# A nanobody on the strands and loops of an HTH protein

The nanobody covered a patch of strands and loops on an HTH domain-containing protein from Lachnospiraceae. The strands presented nonpolar V28, I62 and Y67 among the lysines K30, K60 and K69, with polar T25, N26, S27 and D71 nearby. All structures and binding effects described here were computed, and none was measured.

Target: MLGGITPKANKKERAKQLIYELAETNSVVKSEDIVNLAEEKGISKRTLENAKKELGIKGKRIGESWYWKLDEIVKP

Starting nanobody: QVQLVESGGGLVQAGGSLRLSCAASGFTSRNYAAAWYRQAPGKEREWVAAIIGANGSTKYADSVKGRFTISRDNAKNTVYLQMNSLKPEDTAVYYCYVYYGRDYWGQGTQVTVSA

The two are predicted to dock like this:
Amino acid sequence: MLGGITPKANKKERAKQLIYELAETNSVVKSEDIVNLAEEKGISKRTLENAKKELGIKGKRIGESWYWKLDEIVKP
Amino acid sequence: QVQLVESGGGLVQAGGSLRLSCAASGFTSRNYAAAWYRQAPGKEREWVAAIIGANGSTKYADSVKGRFTISRDNAKNTVYLQMNSLKPEDTAVYYCYVYYGRDYWGQGTQVTVSA
């Protein structure tokens, strides 16, 4: 696990980096899946949601499920 | 540039089967979303089935669950809809849909199920 030694600002930047990496090869990601992936990397759901909000990520419904749209984020 | 071409529609008697194909070109990512929608005369377009993400998770509208199967063949870059136990109410134009950066729609293929 990536716990314990990471500053608070570093945790949010790690969440943003995860999102940027997914955006390179994915136009949408199911919200449940990115939450689970972040957890595996030691990134809490709260930290991930803060990064989502900061990046302006919006949802998209396909069929009966909701997805994060990764196509509109600006990568530094 | 992404293009979607549907095929496999036609006329079939109730109880019969058809397999629709949607050949996609212009991308190779396995993490896109694909779906089939349909529109009957005088009705709004409705969602039928979706296959989403690298793991190929599938979902179905209640009206087709157990009768239709969505799948994809990454080697052929093609999405399929296997339609079994067809009913007259399945009569519609079926549209392939892909989301990859933006929405892409095919031009549709007619499926007609006679009593």
């Amino acid at each position: 696990m990536l716990g314990g030694i990471t500053p608070k600002a570093n945790k949010k930047e790690r969440a943003k980096q995860l999102i940027y990496e997914l955006a390179e090869t994915n136009s949408v990601v199911k919200s449940e899946d990115i939450v689970n992936l972040a957890e595996e990397k030691g990134i809490s759901k709260r930290t991930l949601e803060n990064a989502k909000k900061e990046l302006g990520i919006k949802g998209k419904r396909i069929g009966e499920s909701w997805y994060w749209k990764l196509d509109e984020i600006v990568k530094p | 540039q992404v293009q979607l071409v549907e095929s496999g529609g036609g006329l079939v008697q109730a109880g019969g089967s058809l397999r629709l194909s949607c050949a996609a070109s212009g991308f190779t990512s396995r993490n896109y979303a694909a779906a089939w929608y349909r529109q009957a005369p005088g009705k709004e377009r409705e969602w039928v089935a979706a296959i989403i993400g690298a793991n190929g998770s599938t979902k179905y509208a209640d009206s087709v669950k157990g009768r239709f199967t969505i799948s994809r063949d990454n080697a052929k870059n093609t999405v399929y809809l296997q339609m079994n136990s067809l009913k007259p109410e399945d009569t519609a134009v079926y549209y392939c849909y892909v989301y990859y950066g933006r929405d892409y729609w095919g031009q549709g293929t007619q499926v007609t199920v006679s009593a």

Numbering runs sequentially along each chain and follows no antibody scheme. At the start, the binder's framework W47 lay against target G63 and E64, while CDR2 and CDR3 met the strands. Each step modified the running best, and replacements always name binder residues.

## CDR1 and CDR3 around target S27

The first step, S29N, replaced a CDR1 serine with no stable target contact. The variant came out at parity in predicted affinity. The asparagine found no partner either, and the starting design stayed.

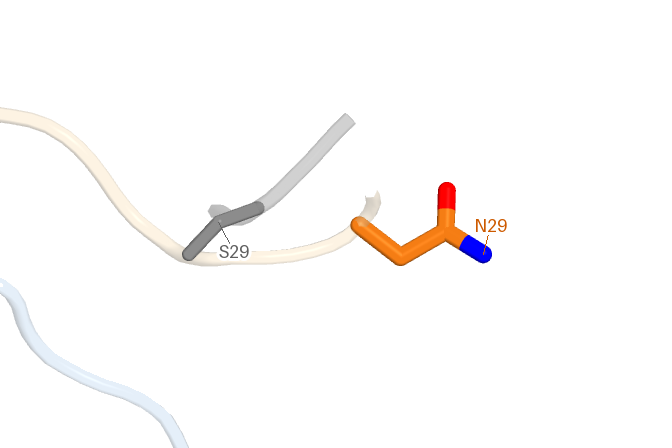
S29N with no target residue near enough to draw; close-ups show old side chains in gray, new ones in orange and target residues in blue. Each close-up shows one of several predicted models, with close polar atoms joined by dashes; some don't hold up in repeat predictions, and the text doesn't count them.

Y99F/G101L changed CDR3, where Y99 rested on target S27, V28 and K60 and hydrogen-bonded to D71, and the G101 backbone bonded to target S27. Predicted binding went down. The model could not place the variant reliably, leaving the missing hydroxyl and the added bulk as possible causes.

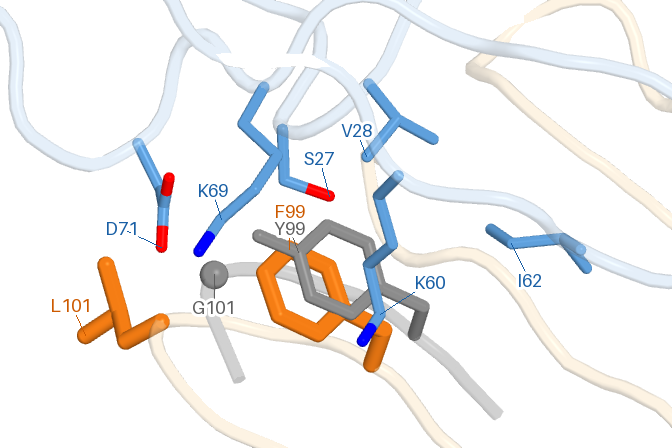
Y99F/G101L beside target S27, V28, K60 and D71.

S29Y/N31S replaced the unengaged S29 and also N31, which grazed target T25 and N26. Grafting the pair onto the running best left its predicted grip about the same. Y29 made no lasting contact. The S31 backbone hydrogen-bonded to target T25 and S27, and binder R30 bonded to the target's A23 backbone, but the pair was not kept.

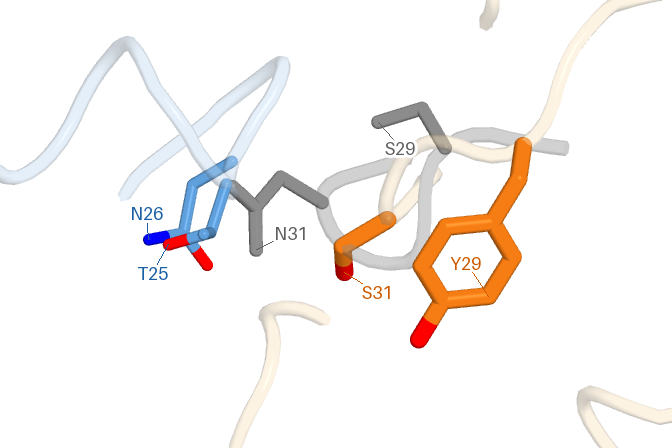
S29Y/N31S near target T25 and N26.

## CDR3 over target V28 and K60

G101I/D103Q altered the glycine bonded to target S27 and the aspartate that formed a salt bridge with target K60. The result was a predicted loss of affinity, with no dependable pose. Glutamine lacks the charge for that bridge, and isoleucine restricts a backbone that glycine leaves flexible, so either could have contributed.

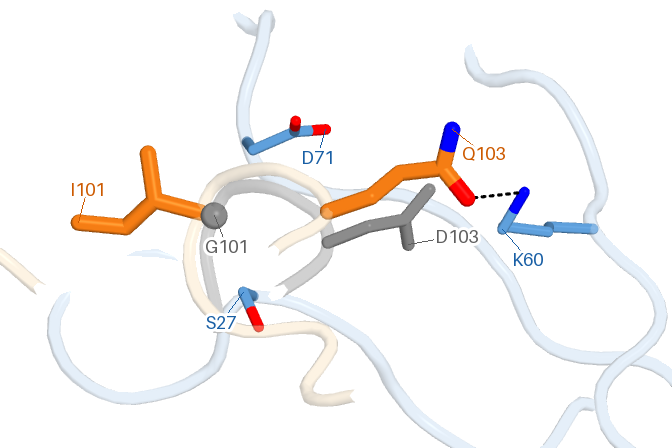
G101I/D103Q with target S27, K60 and D71.

Y99N replaced only the tyrosine lying across target S27, V28 and K60 and bonded to D71. Binding went down in the prediction, and the pose became uncertain. A small amide probably could not cover the valine and the lysine's hydrocarbon stem as a ring did.

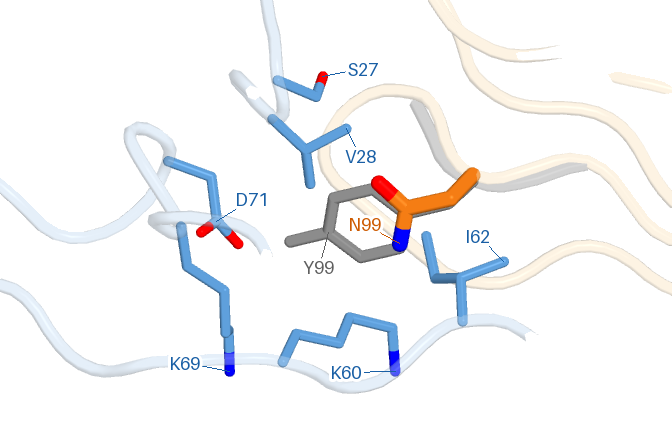
Y99N overlaid on the earlier pose, near target V28, K60 and D71.

Y99F/Y100T changed the same tyrosine and its neighbor, which only brushed target S27. This graft improved the modelled grip and became the running best. F99 sat against target V28, K60 and K69, T100 lightly touched S27 and D71, and binder S57 gained a hydrogen bond to target K30. The hydroxyl at 99 thus appeared dispensable, which cast suspicion on G101L in the earlier pair.

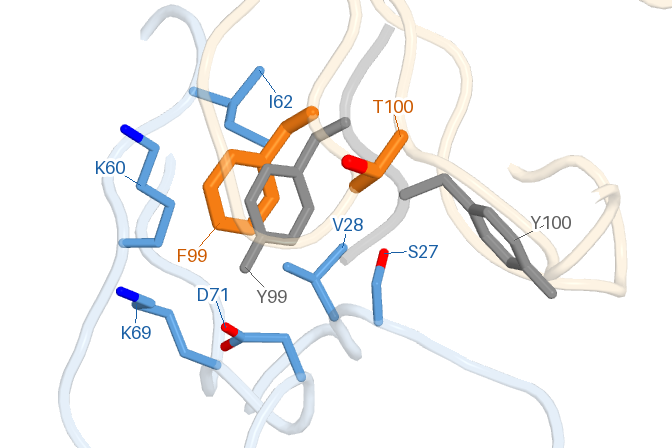
Y99F/Y100T among target S27, V28, K60, K69 and D71.

F99M/D103P removed the ring on target V28, K60 and K69 together with the salt bridge to K60. The variant showed a large loss in predicted affinity and had no reliable placement. Methionine lacks a flat face, and proline is uncharged and constrains the backbone, but their effects could not be separated.

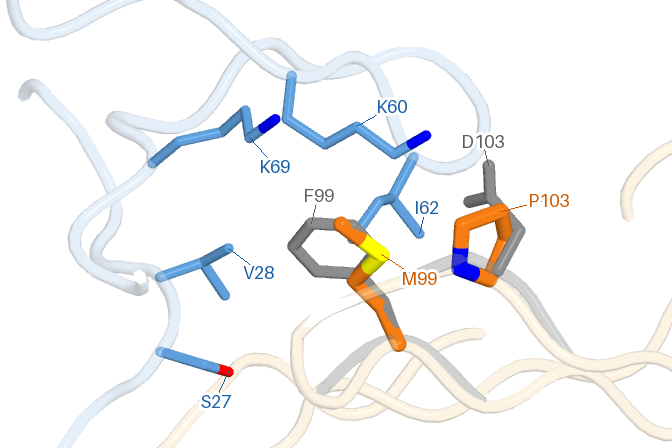
F99M/D103P overlaid on the earlier pose, by target V28, K60 and K69.

## CDR1 along target T25 to S27

In the running best, N31 hydrogen-bonded to the target's T25 backbone and, through its own backbone, to S27. With N31L, predicted binding fell sharply. No trustworthy pose emerged; a branched, nonpolar side chain may have fitted poorly against this polar edge.

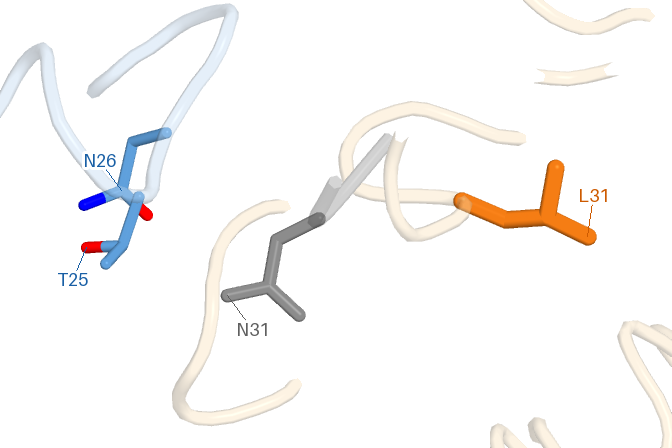
N31L overlaid on the earlier pose, beside target T25 and N26.

N31S/T100Y changed that asparagine and the threonine skimming target S27 and D71. Grafting both onto the running best loosened its predicted grip. The complex was too uncertain to read contacts from, although the restored tyrosine hinted that bulk at 100 was unwelcome.

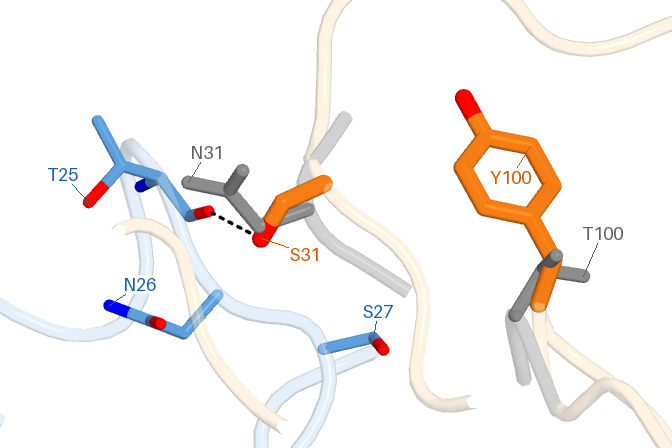
N31S/T100Y near target T25, N26 and S27.

## CDR2 facing target K30

S57A removed the hydroxyl that hydrogen-bonded to target K30. The variant lost predicted affinity. Alanine kept no stable contact, suggesting that the small polar group had been useful.

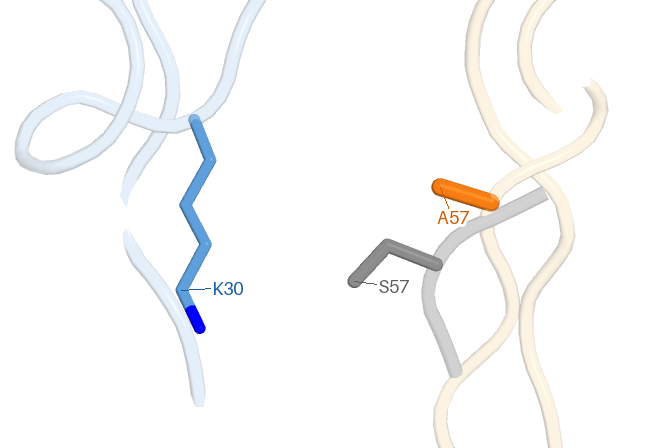
S57A next to target K30.

G53R/S57E replaced that serine and a glycine in slight contact with target N26 and V28. Computed binding dropped steeply, and no pose was convincing. Although glutamate could in principle pair with target K30, both replacements added size and charge, and crowding was one possible cause.

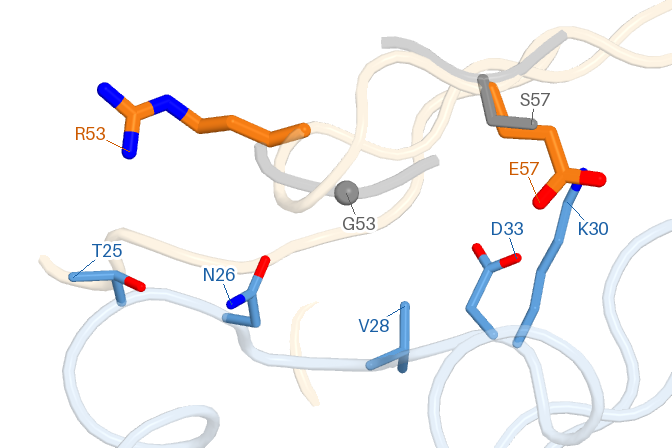
G53R/S57E overlaid on the earlier pose, near target N26, V28, K30 and D33.

## The polar contacts of CDR1 and CDR3

N31R/D103G changed the asparagine bonded to target T25 and S27 and the aspartate paired with target K60. This graft greatly loosened the predicted grip and left the pose unresolved. Arginine may have been too large for the site, but the salt bridge was removed at the same time.

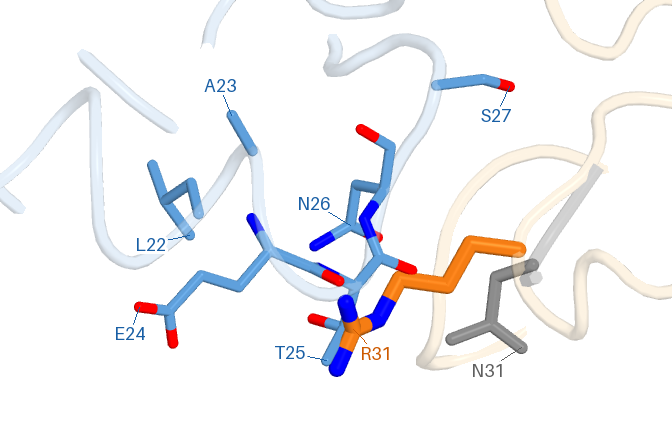
N31R overlaid on the earlier pose, along target A23 to S27.

N31S alone shortened the residue bonded to target T25 and S27. The variant gained predicted affinity and became the running best. Its backbone hydrogen-bonded to the backbones of both residues. Binder R30 gained packing with target D71, N55 bonded to target D33, and S57 lay against target K30. A small side chain probably let the two backbones meet more easily, though the benefit had not appeared alongside S29Y on the starting design. The result also implicated T100Y in the loss predicted for N31S/T100Y.

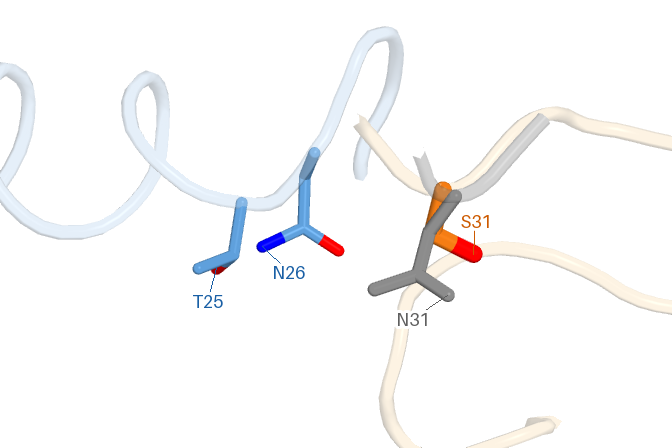
N31S beside target T25 and N26.

R30L/D103R replaced two charged residues. Binder R30 hydrogen-bonded to the backbone of target A23, L70 and D71 and lay against T25, N26 and D71, while D103 paired with target K60. Predicted binding went far down, with no credible pose. Leucine cannot make those side-chain bonds, and arginine at 103 would face a like charge, so both were plausible causes.

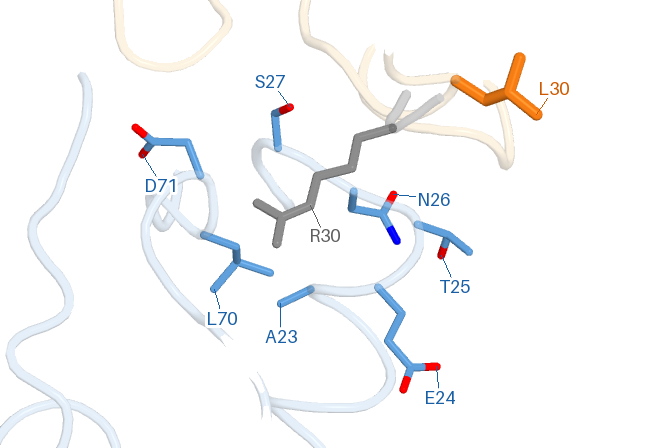
R30L overlaid on the earlier pose, near target A23, T25, N26, L70 and D71.

## Packing around target I62 and Y67

Y97F/T100V removed hydroxyls from Y97, which rested on target I62, and T100, whose backbone now bonded to target S27. Grafting them onto the running best severely weakened its modelled grip. F97 only grazed target K60 and I62, and V100 only grazed S27 and D71. Binder R30 gained a salt bridge and G101 a backbone hydrogen bond, both to target D71. However, R30 lost its contact with T25 and its bond to the D71 backbone, and N55 lost target D33. The loops seemed to have shifted, though neither replacement could be singled out.

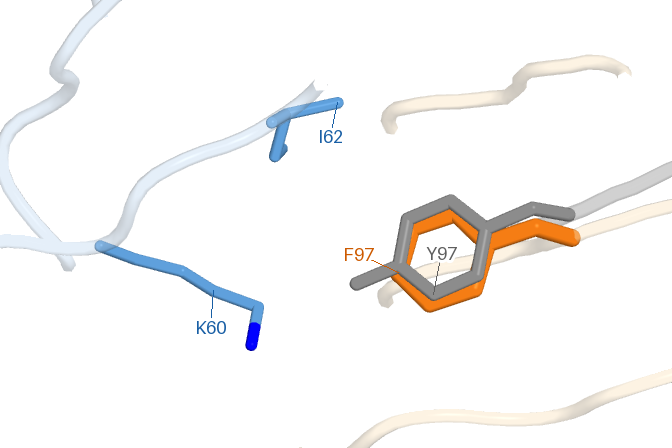
Y97F beside target K60 and I62.

Y32A/I52A trimmed a CDR1 tyrosine with no stable contact and a CDR2 isoleucine that lay on target V28, I62 and Y67. The variant showed a large gain in predicted affinity and was kept. A32 lightly touched target S27 and V28, and A52 rested on K30. Binder A33, F99 and R30 gained packing with target Y67, I62 and E24, respectively. Binder Y37 lost its bond to the target's G63 backbone, S57 its packing with K30, and K59 its packing with S65. Less bulk may have let the nanobody settle closer, but neither alanine was tested alone.

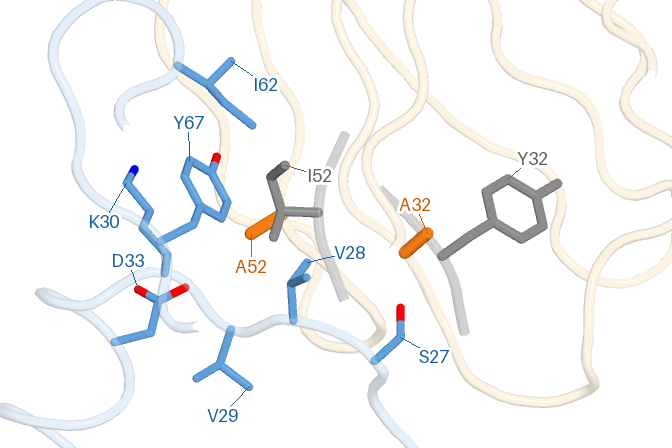
Y32A/I52A with target S27, V28, K30, I62 and Y67.

## The whole interface

The best design overall carried N31S/Y32A/I52A/Y99F/Y100T. Its predicted binding far exceeded that of the start, and its interface was modelled with confidence.

Final nanobody: QVQLVESGGGLVQAGGSLRLSCAASGFTSRSAAAAWYRQAPGKEREWVAAIAGANGSTKYADSVKGRFTISRDNAKNTVYLQMNSLKPEDTAVYYCYVFTGRDYWGQGTQVTVSA

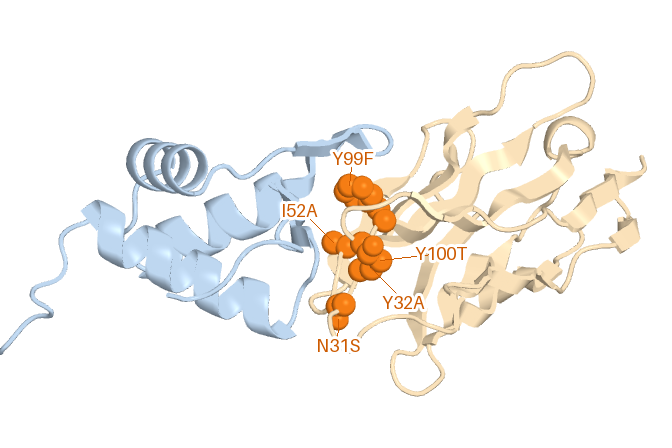
The final complex, with the target in pale blue, the binder in pale orange and changed side chains as orange spheres.

The predictions favored an aromatic ring at binder position 99 over target V28, K60, I62 and K69, supported by Y97 on I62, A33 on Y67 and W47 on G63 and E64. Along the polar edge, they favored serine at 31, its backbone bonded to target T25 and S27, and retained R30, which reached the backbone of A23 and D71. Small polar N55 and S57 both ended up bonded to target D33, and acidic D103 paired with target K60. Threonine at 100 and the alanine pair at 32 and 52 suited this surface, while position 29 appeared tolerant.

The predictions argued against large side chains at 31, a return to tyrosine at 100, and loss of the ring at 99 or the hydroxyl at 57. They also disfavored every variant that replaced R30, G53, Y97, G101 or D103, although those positions were only ever changed in pairs.